A histidine set on a strand, with helices and loops around it, is the landmark of this site on the bacterial PTS system fructose-specific EIIABC component. Arginines and lysines share the surrounding surface with a patch of aliphatic side chains.

Target sequence: MNLADNLRDGRILISIEGRTKADILKSMIAVLENQGIISNSEKLFADFLDRESKGSTGIGNGIAIPHVRSDQVQQLEYVFANSVEGVDFESLDGEPVHILFLMVAPAGSHGIHIKALARISRILNDEGTRVRLRKAATPDEIIQLIRDREEELG

Starting design, a 70-residue minibinder: SPTEEEKEEFLSRLEDLLMEMFVEFMKKVEKLAEEIFDGPTAEKVVLQVWAAAENAAIYIISQAVKILNQ

A model of the two together, with the target as the first chain:
């Protein structure tokens, strides 16, 4: 329900073109470090790479939902990024990723992150929404598109 | 055919069920791994299964959405 509200705090990277998977993850993690949400970006980056090595979070339809559990956060934290041209995120379907929805969950979340991942998947499982998110030029456009989908889903 | 309200209710409850099943499944996996492997090996096995279960839950909800919107 509150994905759009969580993204208002400067949690959106627009047009991450020409970046590697590692650079994308570092850029998105840096958002959280710059806001003081996490204190050890190198550890968190290693945690993301380790998680990706266990099974890609590129779930198809141009979407990736990189996620980890970490004791550096006290609540679910999100970062959004888009790419018009697409980035190579090593997605399972071999296609470029245009929408990244990164999540960091508290280490003791005990399954609540599954519900969050499922909710993100439902929001993005609408082609019209994906096309608009991919091409959005401002954070306000992203926030409004996600809010509209959240309200549509209840 | 299902209404939009029925689809929404089913998917919302499916999210809850997936969460519940994930928690119970991982508790059993942890116990099984600890019975069979030493501490470090058990931890590695559990983390690998955890990642696979996460991906499976995401896949299941994605497929349910596709089926209901056909």
């Amino acid at each position: 329900m509150n994905l759009a509200d969580n993204l208002r705090d400067g949690r959106i990277l627009i047009s991450i073109e020409g970046r590697t998977k590692a650079d994308i993850l570092k850029s998105m993690i840096a958002v959280l470090e710059n806001q003081g949400i996490i204190s050890n970006s190198e550890k968190l980056f290693a945690d993301f790479l380790d998680r990706e090595s266990k099974g890609s979070t590129g779930i198809g339809n141009g979407i990736a939902i990189p996620h980890v559990r970490s004791d550096q956060v006290q609540q679910l934290e999100y970062v959004f990024a888009n790419s018009v041209e697409g980035v190579d995120f090593e997605s399972l379907d071999g296609e470029p990723v245009h929408i990244l929805f990164l999540m960091v969950a508290p280490a003791g979340s005990h399954g609540i992150h599954i519900k969050a991942l499922a909710r993100i998947s439902r929001i993005l499982n609408d082609e019209g929404t994906r096309v608009r998110l991919r091409k959005a030029a401002t954070p306000d456009e992203i926030i409004q598109l996600i809010r509209d989908r959240e309200e549509e889903l209840g | 055919s299902p209404t939009e309200e029925e689809k929404e209710e089913f998917l919302s409850r499916l999210e809850d069920l997936l969460m519940e099943m994930f928690v119970e499944f991982m508790k059993k996996v942890e116990k099984l791994a600890e019975e069979i492997f030493d501490g470090p090996t058990a931890e590695k096995v559990v983390l690998q299964v955890w990642a696979a279960a996460e991906n499976a839950a995401i896949y299941i909800i994605s497929q349910a959405v596709k089926i209901l919107n056909q």

The binder's first helix sets acidic residues against target Lys115, Arg119 and Arg122, while its second runs from target Arg51 and Lys54, past His67, to Asn125. All structures and binding effects here are computed, and none has been tested at the bench.

## Trial 1: I61M

The I61M variant's engagement with the target likely intensifies greatly. In the binder's second helix, Ile61 rests against target Ala118 and Arg122; methionine keeps both and also reaches Ser121. Nearby, binder Ile58 picks up target Ile65, and binder Val65 picks up target Arg122. A longer, flexible chain without a beta branch may let this stretch of helix settle more closely. I61M becomes the running best.

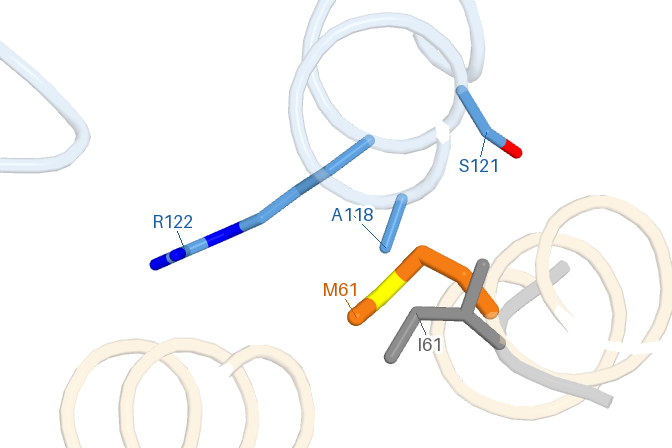
I61M beside target Ala118, Ser121 and Arg122, with the old side chain gray, the new one orange and target residues blue. In every panel, a dashed line is a polar contact in that particular model; the text counts only contacts that most of the models share.

## Trial 2: M61N

M61N is expected to weaken the complex severely. The variant cannot be placed on the target with confidence, so there are no new contacts to read. Presumably a short polar amide cannot replace methionine's nonpolar reach across target Ala118, Ser121 and Arg122. Met61 stays.

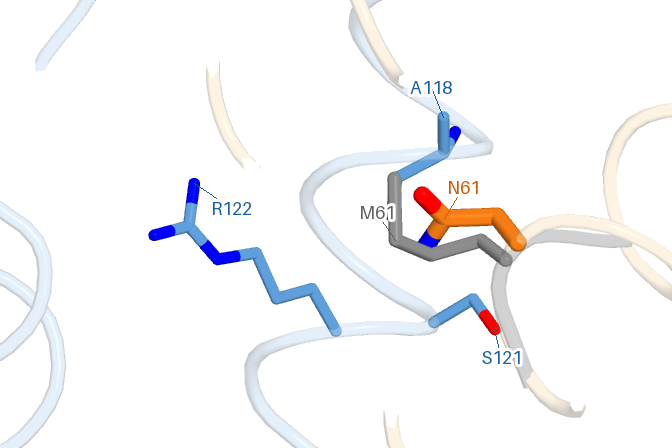
M61N laid onto the earlier pose, with target Ala118, Ser121 and Arg122.

## Trial 3: L11W

L11W in the binder is expected to lower affinity sharply. Leucine and tryptophan both lean on target Arg122 from the first helix, but the surroundings change: binder Glu8 and Ser12 lose their hydrogen bonds to that arginine, and binder Ser62 loses its bond to target Asn125. The indole may be too bulky to leave this polar network in place.

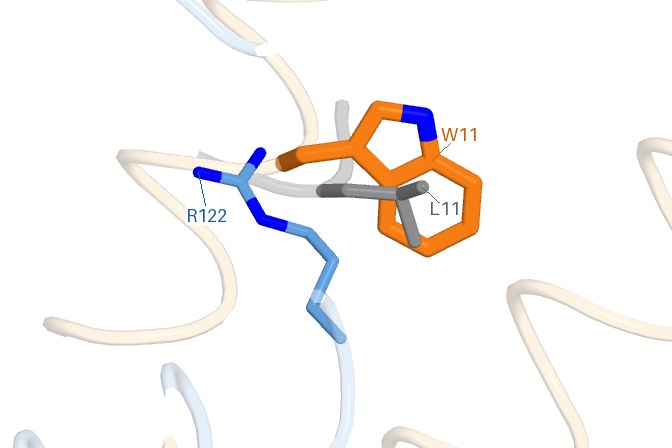
L11W next to target Arg122.

## Trial 4: M61E

When M61E is applied, binding should weaken markedly. Glutamate still touches target Ala118 and Arg122, but gives up Ser121 and forms no salt bridge with the arginine. Binder Glu15 gains contact with target Ala118 while losing its bridge to Arg119, and binder Ser12 no longer bonds to target Arg122. The likely cost is a partly buried charge where a nonpolar chain used to lie.

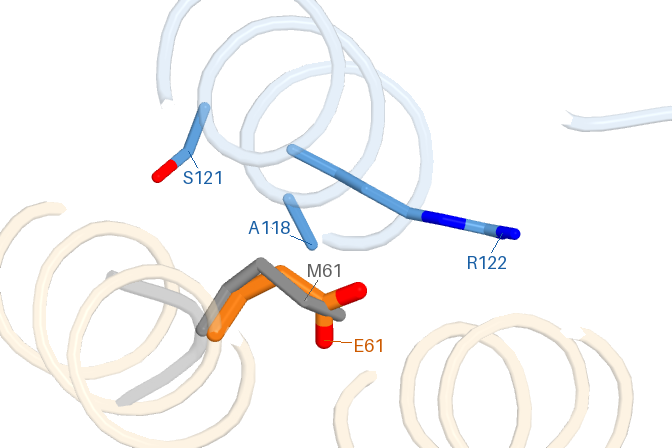
M61E with target Ala118, Ser121 and Arg122.

## Trial 5: A51G

For A51G, the prediction is a large loss of affinity. Binder Ala51, in the second helix, nestles against target Arg51 and Lys54 and has a backbone hydrogen bond to that arginine. No reliable pose emerges for glycine. Removing the methyl group probably costs both packing and helix stability.

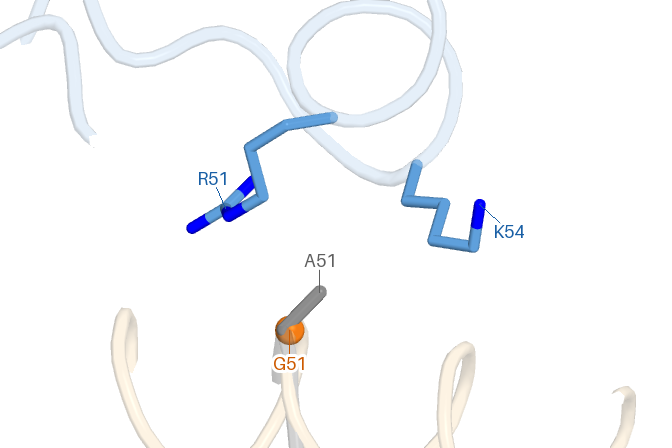
A51G overlaid on the earlier pose, near target Arg51 and Lys54.

## Trial 6: E54D

The E54D variant's hold on the target likely fades badly. From the second helix, binder Glu54 forms a salt bridge with target Arg51, hydrogen-bonds to His67 and His113, and lies against Ile114 and Leu117. Aspartate keeps the charge, yet its complex is modelled without confidence. One methylene less may leave the carboxylate short of its partners.

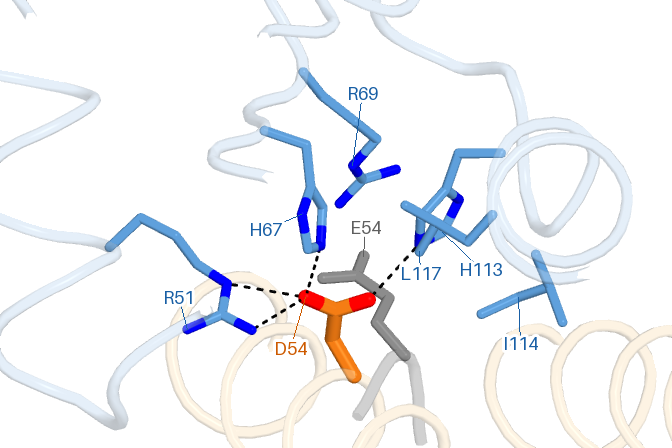
E54D among target Arg51, His67, Arg69, His113, Ile114 and Leu117.

## Trial 7: I58Y

I58Y is expected to destabilize the complex substantially. Binder Ile58, a turn beyond Glu54, fits against the aliphatic patch of target Ile59, Ile65 and Leu117, with a backbone hydrogen bond to Ser121. The tyrosine variant has no dependable placement; its rigid ring and hydroxyl are plausibly too large and too polar for this patch.

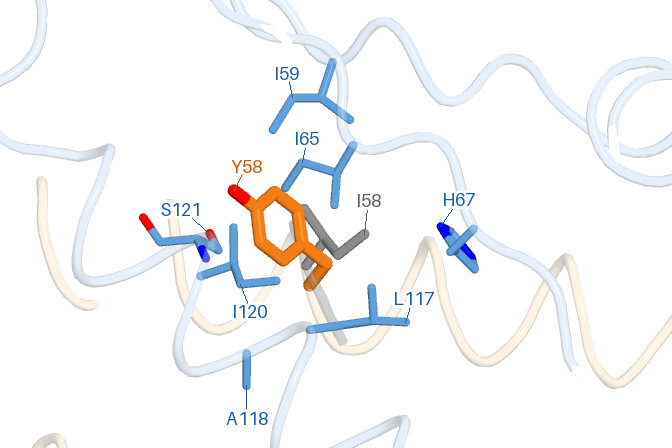
I58Y laid onto the earlier pose, with target residues including Ile59, Ile65, Leu117 and Ser121.

## Trial 8: S12E

S12E in the binder is expected to leave affinity about where it was. Ser12, in the first helix, hydrogen-bonds to target Arg122, whereas glutamate only grazes it. Binder Phe22 gains contact with target His113, and binder Asn55 bonds to the backbone of target Ser56. Against that, binder Trp50 loses target Ile114, and binder Glu54 stops packing against target His67 and His113. These shifts may roughly cancel, and the mutation is not kept.

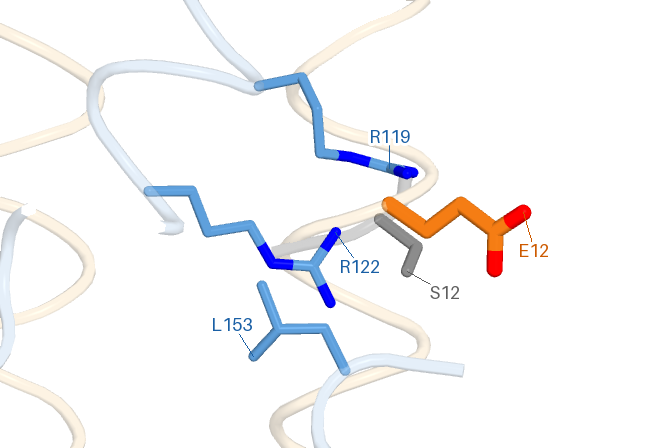
S12E near target Arg119, Arg122 and Leu153.

## Trial 9: N55E

With N55E, the association should become much weaker. Binder Asn55, in the second helix, hydrogen-bonds to target Arg51. An acid might seem a natural partner for that arginine, but the variant yields no trustworthy pose. Glutamate could be too long for the bond, or poorly tolerated beside the charge of binder Glu54.

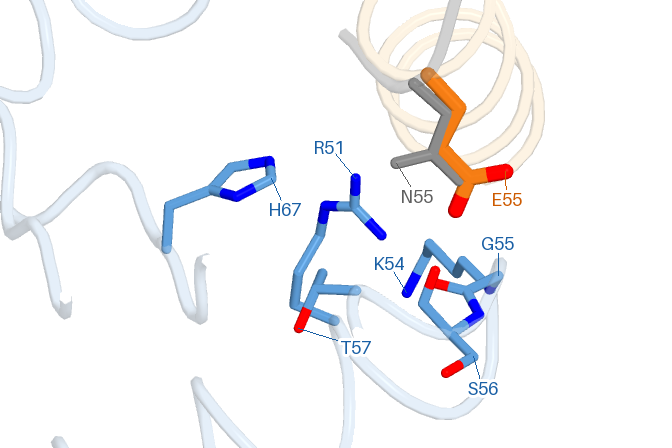
N55E superposed on the earlier pose, with target Arg51, Lys54, Gly55, Ser56, Thr57 and His67.

## Trial 10: E15D

E15D brings a steep drop in predicted affinity. From the first helix, binder Glu15 lies along target Lys115 and Arg119 and pairs its charge with Arg119 and Arg122. With aspartate, the binding mode is uncertain. Spanning those arginines probably takes glutamate's full length.

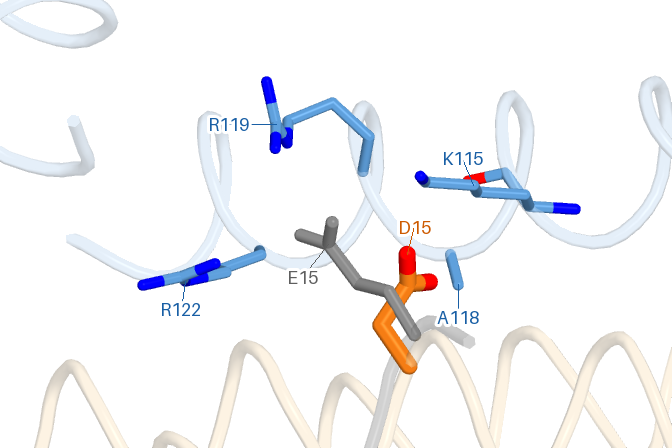
E15D laid onto the earlier pose, with target Lys115, Ala118, Arg119 and Arg122.

## Trial 11: E54L

The E54L variant's engagement likely falls off sharply, and no convincing complex is modelled. Leucine could in principle meet target Ile114 and Leu117, but it has nothing to replace glutamate's polar bonds to target Arg51, His67 and His113. Nonpolar contact alone seems insufficient here.

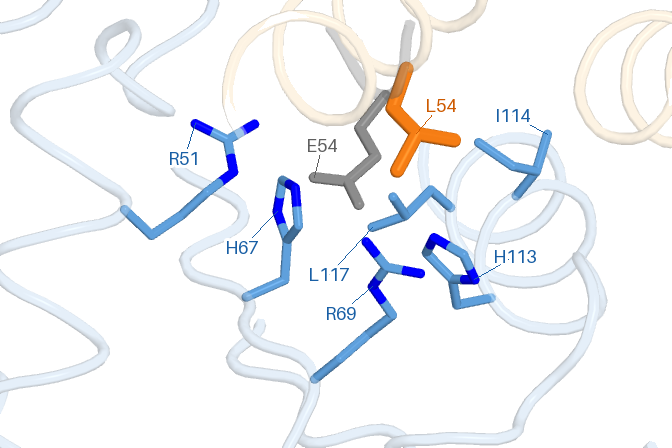
E54L overlaid on the earlier pose, with target Arg51, His67, Arg69, His113, Ile114 and Leu117.

## Trial 12: L11D

L11D is expected to weaken the complex greatly. That happens even though aspartate stays against target Arg122 and adds a salt bridge to it, and binder Phe22 gains target His113. Binder Glu8 and Ser12 lose their hydrogen bonds to the arginine, as they do with tryptophan, and binder Trp50 loses target Ile114. Leucine may hold the arginine where its other partners can reach it.

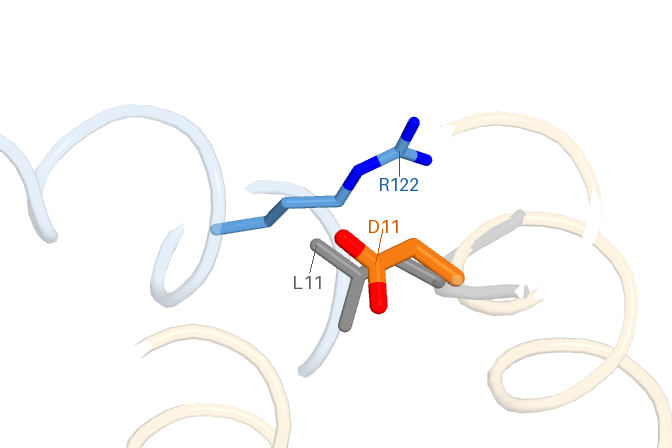
L11D next to target Arg122.

## Trial 13: N55R

N55R in the binder is expected to cut affinity heavily. The asparagine's bond to target Arg51 is gone, the new arginine finds no lasting partner, and the binder adopts a different pose. Bulk and repulsion from target Arg51 are plausible causes. Taken with N55E, this suggests that a compact neutral side chain suits the position better than a long one of either charge.

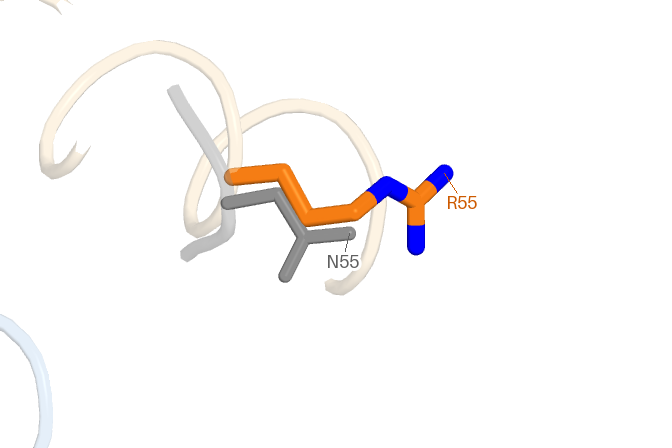
N55R, with the old binder laid onto the new pose and no target residue near enough to draw.

## Trial 14: E54W

When E54W is applied, binding should suffer severely. The variant cannot be confidently positioned. Tryptophan removes the carboxylate that serves target Arg51, His67 and His113, and probably crowds them as well. The running best still carries only I61M.

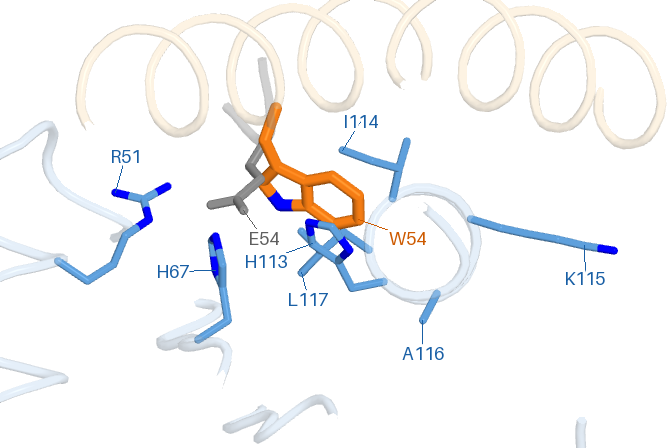
E54W laid onto the earlier pose, with target residues including Arg51, His67, His113 and Leu117.

## Trial 15: L47D

For L47D, the prediction is a gain in affinity. Binder Leu47 sits in the second helix at the rim of the interface, just brushing target Lys54 and Arg69; aspartate brushes only Lys54. Elsewhere, binder Ser12 loses its bond to target Arg122, so the contacts do not explain the gain. Longer-range attraction to this basic rim is one possibility. L47D joins I61M in the running best.

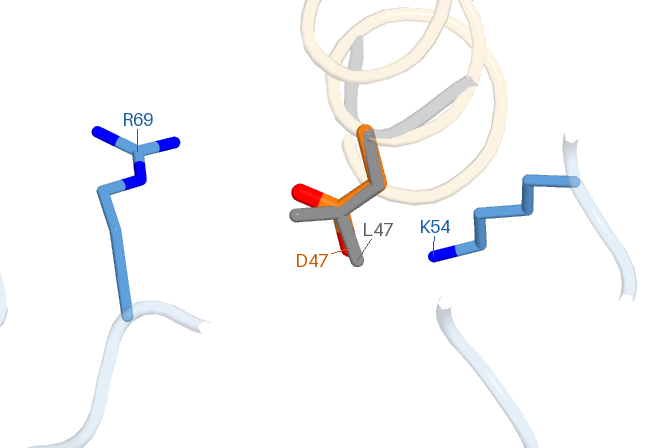
L47D near target Lys54 and Arg69.

## Trial 16: M61F

The M61F variant's grip on the target likely loosens a great deal. Phenylalanine retains target Ala118 and Arg122 but misses Ser121. Binder Phe22 gains target Ile114 as binder Trp50 loses it, binder Ala51 loses its backbone bond to target Arg51, and binder Glu54 no longer packs against target His67. The stiff ring may shift the second helix enough to disturb contacts several turns away. Met61 is retained.

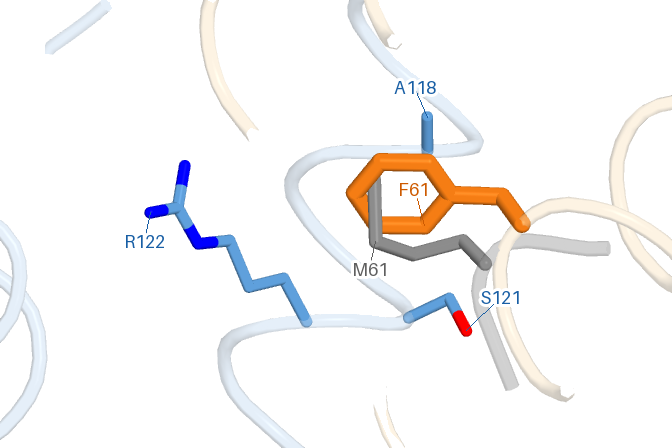
M61F with target Ala118, Ser121 and Arg122.

## Trial 17: Q48D

Q48D is expected to leave the strength of the complex essentially unchanged. Binder Gln48, in the second helix, touches target Lys54 and hydrogen-bonds to its backbone. Aspartate stays in contact and swaps that bond for a salt bridge. Binder Asp47 also bridges to target Arg69, and binder Phe22 reaches target Ile114. The new ion pairs may only repay the lost bond and the cost of shedding water. The mutation is not carried forward.

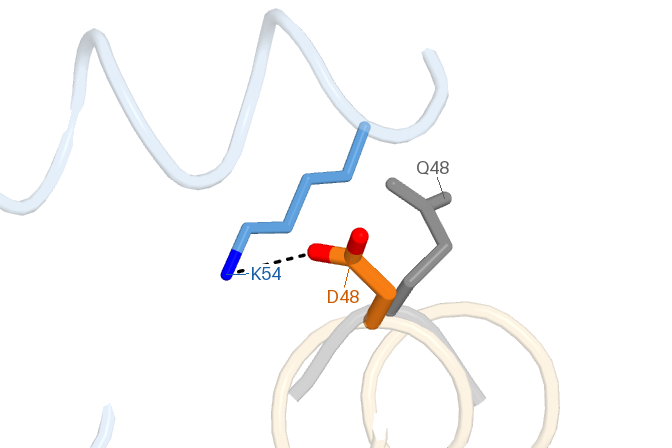
Q48D next to target Lys54.

## The overall best

The best design is L47D/I61M. It is predicted to bind far better than the start, and its interface is modelled with confidence.

Final sequence: SPTEEEKEEFLSRLEDLLMEMFVEFMKKVEKLAEEIFDGPTAEKVVDQVWAAAENAAIYIMSQAVKILNQ

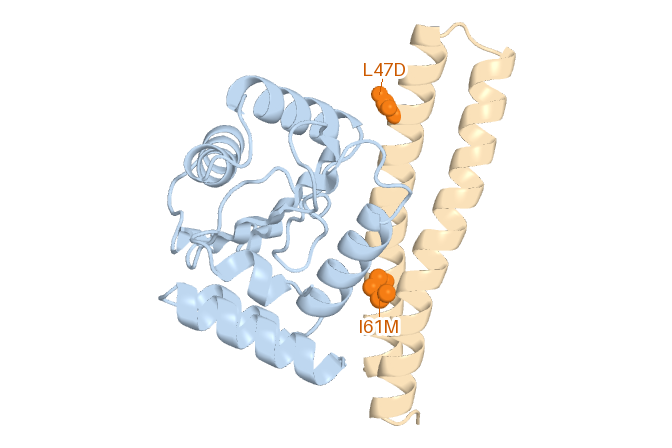
The final complex, with the target pale blue, the binder pale orange and the L47D and I61M side chains as orange spheres.

## What this target wants from a binder

At the polar center, the predictions favor glutamate at binder position 54, reaching target Arg51, His67 and His113; a shorter acid, leucine and tryptophan all fare far worse. They favor alanine at 51 and neutral asparagine at 55 alongside it. Further along the second helix, they favor aliphatic isoleucine at 58 for target Ile59, Ile65 and Leu117, and flexible methionine at 61 across target Ala118, Ser121 and Arg122.

On the first helix, the modelled preference is for leucine at 11 against target Arg122 and full-length glutamate at 15 for target Arg119 and Arg122. At the rim, aspartate is favored at binder position 47, while the acids tried at 12 and 48 make little predicted difference.

The predictions argue against aromatic bulk at binder positions 11, 54, 58 and 61, shortened acids at 15 and 54, glycine at 51, arginine at 55 and asparagine at 61. Basic as the site is, they also disfavor new acids at 11, 55 and 61, even with a target arginine close at hand.